The surface this nanobody covers on the LpdD-like chaperone-like domain-containing protein from Dehalobacter is mostly helical, with charged side chains surrounding small nonpolar patches. All structures and binding outcomes here are computed predictions, and none has been checked by experiment.

Target sequence: MNIDIGQDKLALSYDISIIGHDIVIIVTGGKQHIGSIAVGNCGTVTQYTVEGHRDDALAEPLAQEVSKLFNCICLVSAGFHQDNLAKEEIEIVLQNHRQGIRKVVAYLKENYAKRTDSKTN

Starting nanobody: QVQLVESGGGMVQPGGSLRLSCAASGFTFDDYSMHWVRRAPGKGPEWVSTIFPASGWPYYADSVKGRFTISRDNAKNTLYLQMNSLKPEDTALYYCAKDNFDENSDEGGMDYWGQGTQVTVSS

Residues are numbered sequentially along each chain, not by an antibody scheme. Every mutation is made in the binder, on the working design, meaning the best variant so far.

Trial 1. Assume P53->K + E107->L are introduced. Is binding to the target predicted to drop?

Result: Yes, it is predicted to drop sharply. P53 in CDR2 rests against target E65, while E107 in CDR3 only grazes target Q99. The variant cannot be placed reliably, so its contacts are unknown. Losing proline's rigidity may unsettle CDR2, but either mutation could be responsible. The starting design stays.

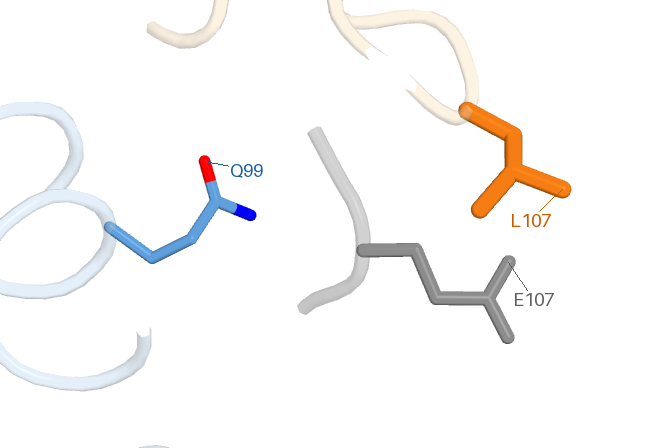
E107->L near target Q99, with the variant laid onto the earlier pose, the old side chain gray, the new one orange and target residues blue. Only one of the repeated predictions is pictured each time, with dashes for its possible hydrogen bonds; the text follows the consensus of the predictions, so the two can differ.

Trial 2. Would the F52->L + G108->I variant be preferred over the working design?

Result: Yes, it is predicted to bind better, and both mutations are kept. L52 in CDR2 lies against target E65 and I101, as the phenylalanine does. I108 in CDR3, like the glycine, only brushes target Q99 and R102. Binder D31 loses a backbone hydrogen bond to target K109, so the contacts do not explain the gain.

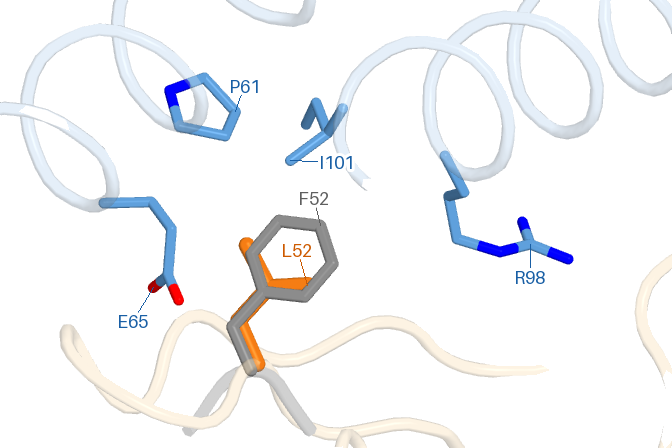
F52->L with target P61, E65, R98 and I101.

Trial 3. Is W57->R + S105->I harmful or helpful?

Result: Harmful, by prediction, so neither is kept. W57 in CDR2 covers target E60, P61 and Q64. R57 instead forms a salt bridge with target D56, and the nanobody sits differently. CDR3 position 105 has no stable contact before or after. A new charge pair evidently need not improve an interface.

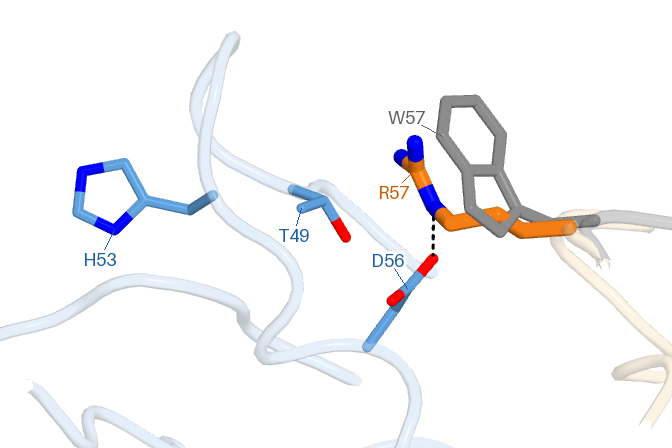
W57->R with target T49, H53 and D56, the old binder laid onto the variant's pose.

Trial 4. Assume Y59->F is introduced. Is binding predicted to drop?

Result: No, it is predicted to rise, and F59 joins the working design. This CDR2 ring keeps its contact with target R98 and adds target P61. Only a hydroxyl is removed, which suggests that a wholly nonpolar ring fits better beside the proline and the arginine's hydrocarbon stem.

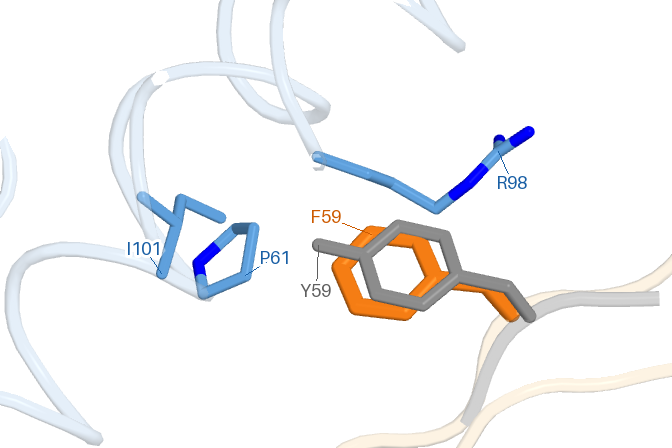
Y59->F with target P61, R98 and I101.

Trial 5. Would the F101->Y variant be preferred for engaging the target?

Result: No; the two are predicted to bind about equally, and F101 stays. This CDR3 ring trades contact with target K109 for target A106, and the added hydroxyl brings no apparent benefit.

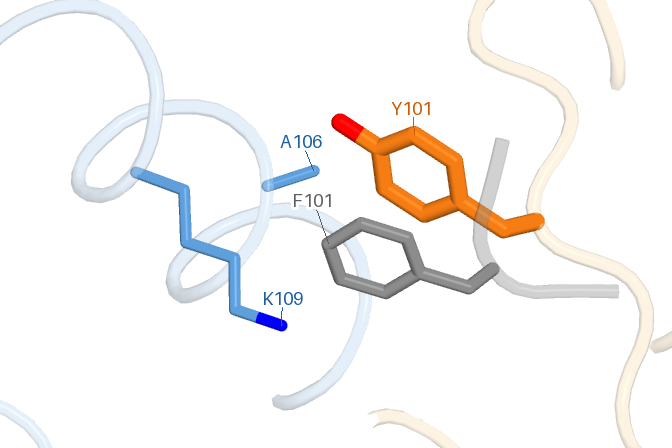
F101->Y with target A106 and K109.

Trial 6. Is L52->V + D106->N harmful or helpful?

Result: Very harmful, the prediction suggests, and both are discarded. L52 touches target E65 and I101, while D106 in CDR3 makes a salt bridge with target K103 and a backbone hydrogen bond to target Q99. No dependable binding position emerges for the variant. Valine has less reach and asparagine has no charge, and either loss might matter.

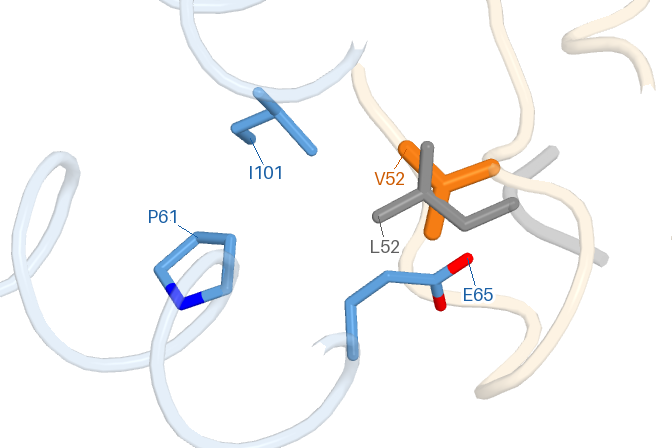
L52->V with target P61, E65 and I101.

Trial 7. Assume A54->E + D99->E are introduced. Is binding expected to drop?

Result: No, it is expected to rise, and both carry forward. E54 in CDR2 keeps alanine's contacts with target E65, K68 and L69, adding packing against the first and a backbone hydrogen bond to the second. E99 in CDR3 retains the salt bridge to target R102 and also lies against it. That arginine gains hydrogen bonds from binder S33 and the D31 backbone, plus contact with binder P53, although binder D106 loses its bond to target Q99. The longer acid may position the arginine better, but neither mutation is tested alone.

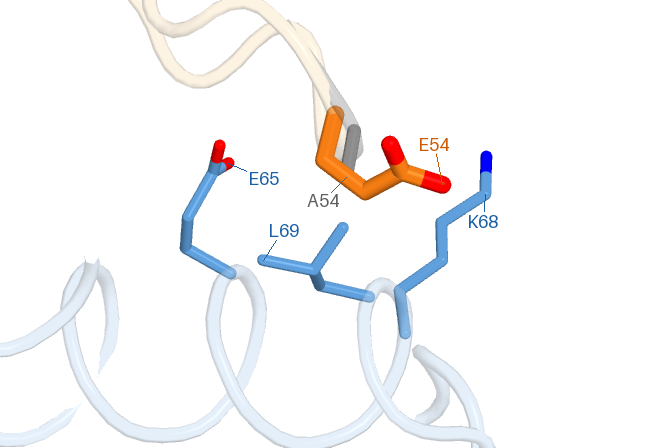
A54->E with target E65, K68 and L69.

Trial 8. Would the Y32->F + S33->T variant be preferred over the working design?

Result: No, the working design is predicted to bind far better. In CDR1, Y32 grazes target R102 and S33 hydrogen-bonds to it. Neither replacement holds a contact, and binder D31 and P53 lose their interactions with that arginine too. Even conservative changes seem able to disrupt this cluster.

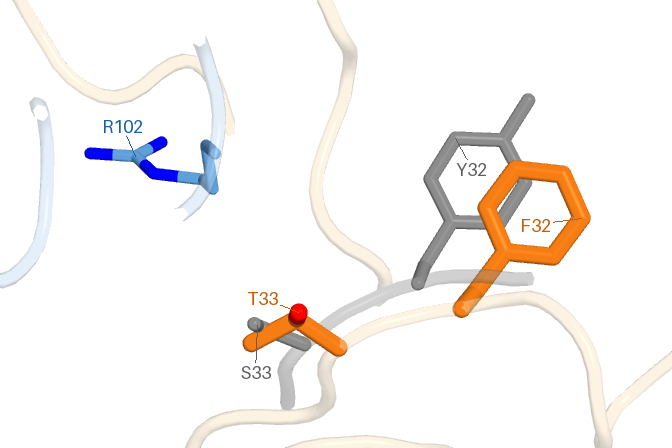
Y32->F + S33->T with target R102.

Trial 9. Is E54->M + W57->A harmful or helpful?

Result: Helpful, as modelled, and both enter the working design. M54 keeps the backbone hydrogen bond to target E65 and lies against target K68 and L69, though the bond to the lysine goes. A57 touches only target P61, giving up target E60 and Q64. Binder L52 now reaches target P61, and target Q99 gains packing from binder F101 and a backbone hydrogen bond from binder D102. Methionine may suit its partly nonpolar neighbours, or removing the bulky tryptophan may let the loops settle.

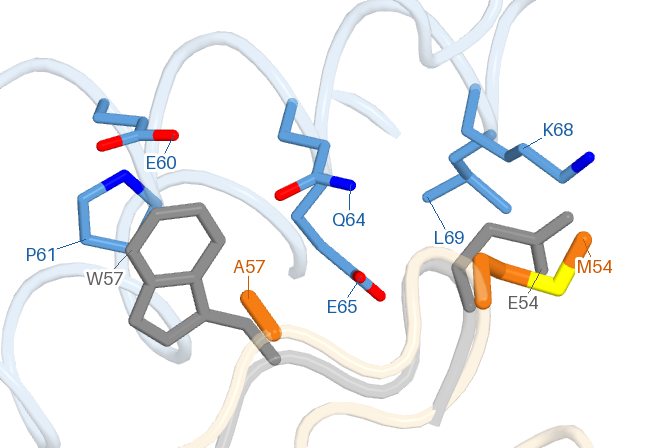
E54->M + W57->A with target E60, P61, Q64, E65, K68 and L69.

Trial 10. Assume M54->G + E99->D are introduced. Is binding predicted to drop?

Result: Yes, a steep drop is predicted, and the working design stands. Glycine removes the side chain lying against target K68 and L69, and aspartate shortens the one paired with target R102. The variant's placement is too uncertain to give new contacts. Earlier designs dock with D99, so a more flexible CDR2 is a plausible but unproven contributor.

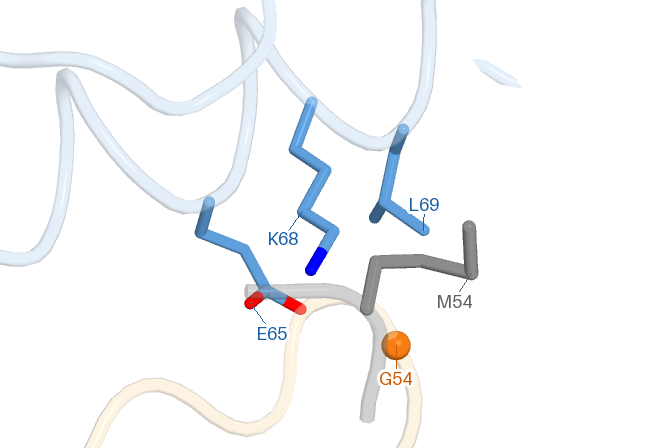
M54->G with target E65, K68 and L69.

Trial 11. Would the L52->F + F59->Y variant be preferred for engaging the target?

Result: No, the working design is expected to bind much better. L52 and F59 both touch target P61 and I101. F52 exchanges the proline for target R102, and Y59 loses the isoleucine. Binder P53 and M54 also lose their interactions with target E65, and M54 comes off target K68. The extra bulk may push CDR2 out of place.

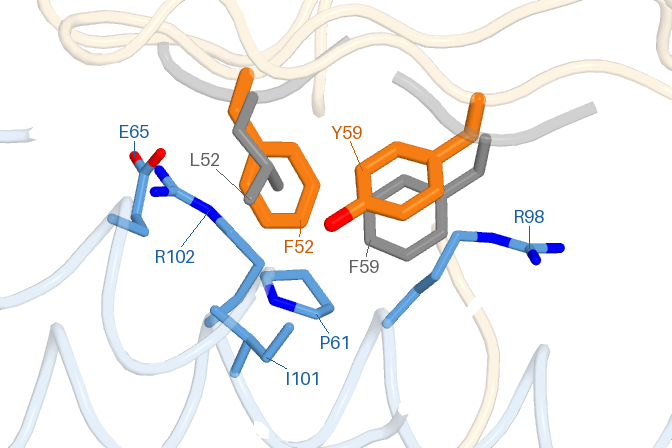
L52->F + F59->Y with target P61, E65, R98, I101 and R102.

Trial 12. Is E99->D + D106->N harmful or helpful?

Result: Strongly harmful, by prediction, so neither is adopted. D106 touches target I5, hydrogen-bonds to the backbone of target G6 and pairs with target K103, whereas N106 merely skims the lysine. D99 keeps its salt bridge to target R102, and binder N100 gains a backbone hydrogen bond there, but binder D31, S33 and P53 lose their hold on the arginine. Both sites lose contacts, so both mutations may contribute.

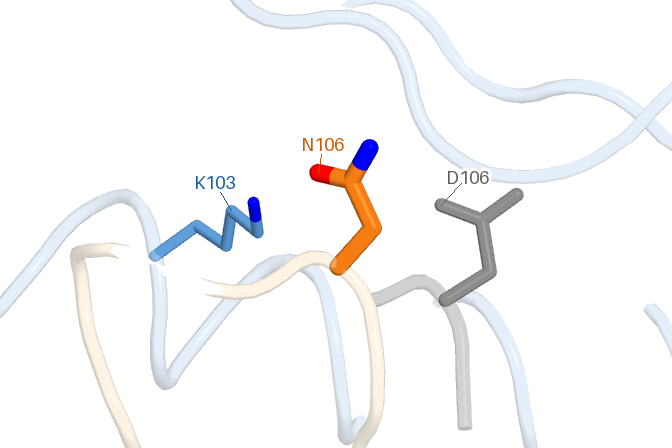
D106->N with target K103, the old binder laid onto the variant's pose.

Trial 13. Assume S33->N + M54->A are introduced. Is binding expected to drop?

Result: Yes, it is expected to fall a long way, and the pair is dropped. N33 only brushes target R102, without serine's hydrogen bond, while A54 keeps methionine's partners. Binder L52, P53 and F101 lose contact with target P61, R102 and Q99, respectively, and binder E103 comes near the like-charged target E110. The contacts cast more suspicion on position 33 but do not clear position 54.

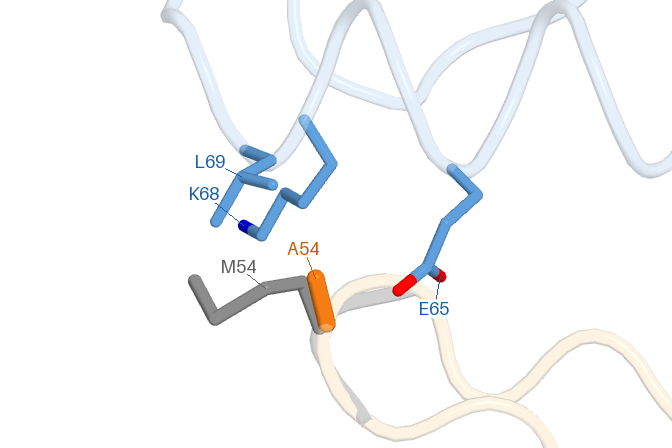
M54->A with target E65, K68 and L69.

Trial 14. Would the S33->Q variant be preferred over the working design?

Result: No, predicted binding is far worse, and S33 stays. Glutamine hydrogen-bonds to the backbone of target R98 instead of to target R102, which also loses its contacts with binder D31 and P53. This single mutation shows that position 33 matters in the predictions. All three replacements tried are larger than serine, suggesting there is little room beside the arginine.

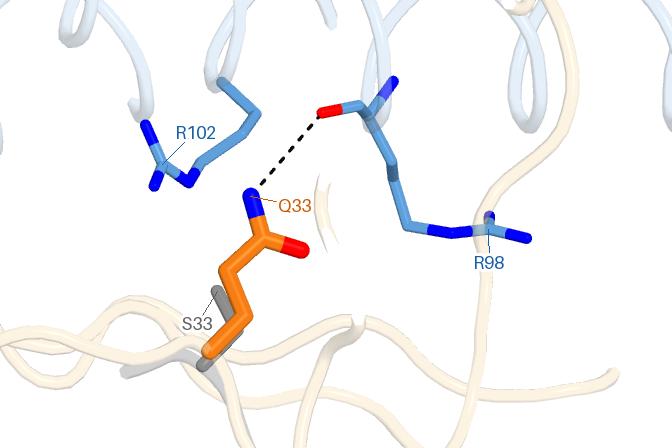
S33->Q with target R98 and R102.

Trial 15. Is D102->P harmful or helpful?

Result: Very harmful, as modelled, and it is not kept. D102 in CDR3 makes a backbone hydrogen bond to target Q99, whereas the variant has no trustworthy placement. Proline lacks a backbone NH and restricts the chain, so it may break that bond or reshape the loop.

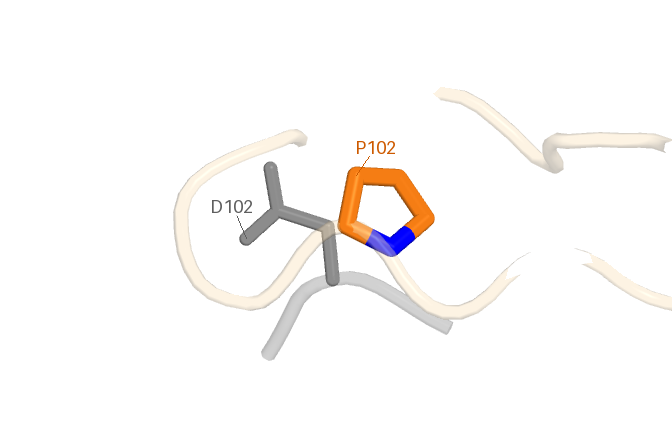
D102->P, with no target residue close enough to be drawn.

The best design overall comes from trial 9 and is predicted to bind far better than the start, with a confidently modelled interface. Relative to the start, it carries F52->L + A54->M + W57->A + Y59->F + D99->E + G108->I.

Final nanobody: QVQLVESGGGMVQPGGSLRLSCAASGFTFDDYSMHWVRRAPGKGPEWVSTILPMSGAPFYADSVKGRFTISRDNAKNTLYLQMNSLKPEDTALYYCAKENFDENSDEIGMDYWGQGTQVTVSS

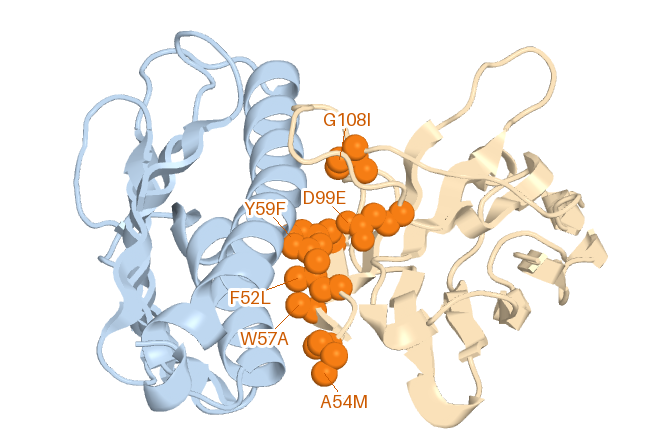
The whole final complex, target pale blue and binder pale orange, with side chains that differ from the start as orange spheres.

Against this target, the predictions favor a largely nonpolar CDR2. Binder L52 and F59 cover target P61 and I101, M54 lies against target K68 and L69, and a small residue suffices at binder position 57. Binder S55 and the M54 backbone add hydrogen bonds to target E65. Of the retained mutations, only Y59->F is shown to help on its own.

They also favor acids in CDR3 facing the target's basic residues: binder D106 at target K103, and binder E99 at target R102, supported by a small hydrogen-bonding serine at binder position 33 and by binder D31 and P53. The clearest things to avoid in the binder are glutamine at 33 and proline at 102. Paired trials also argue, less directly, against other larger residues at 33, valine or phenylalanine at 52, lysine at 53, glycine at 54, arginine at 57, a shorter acid at 99 and loss of the charge at 106.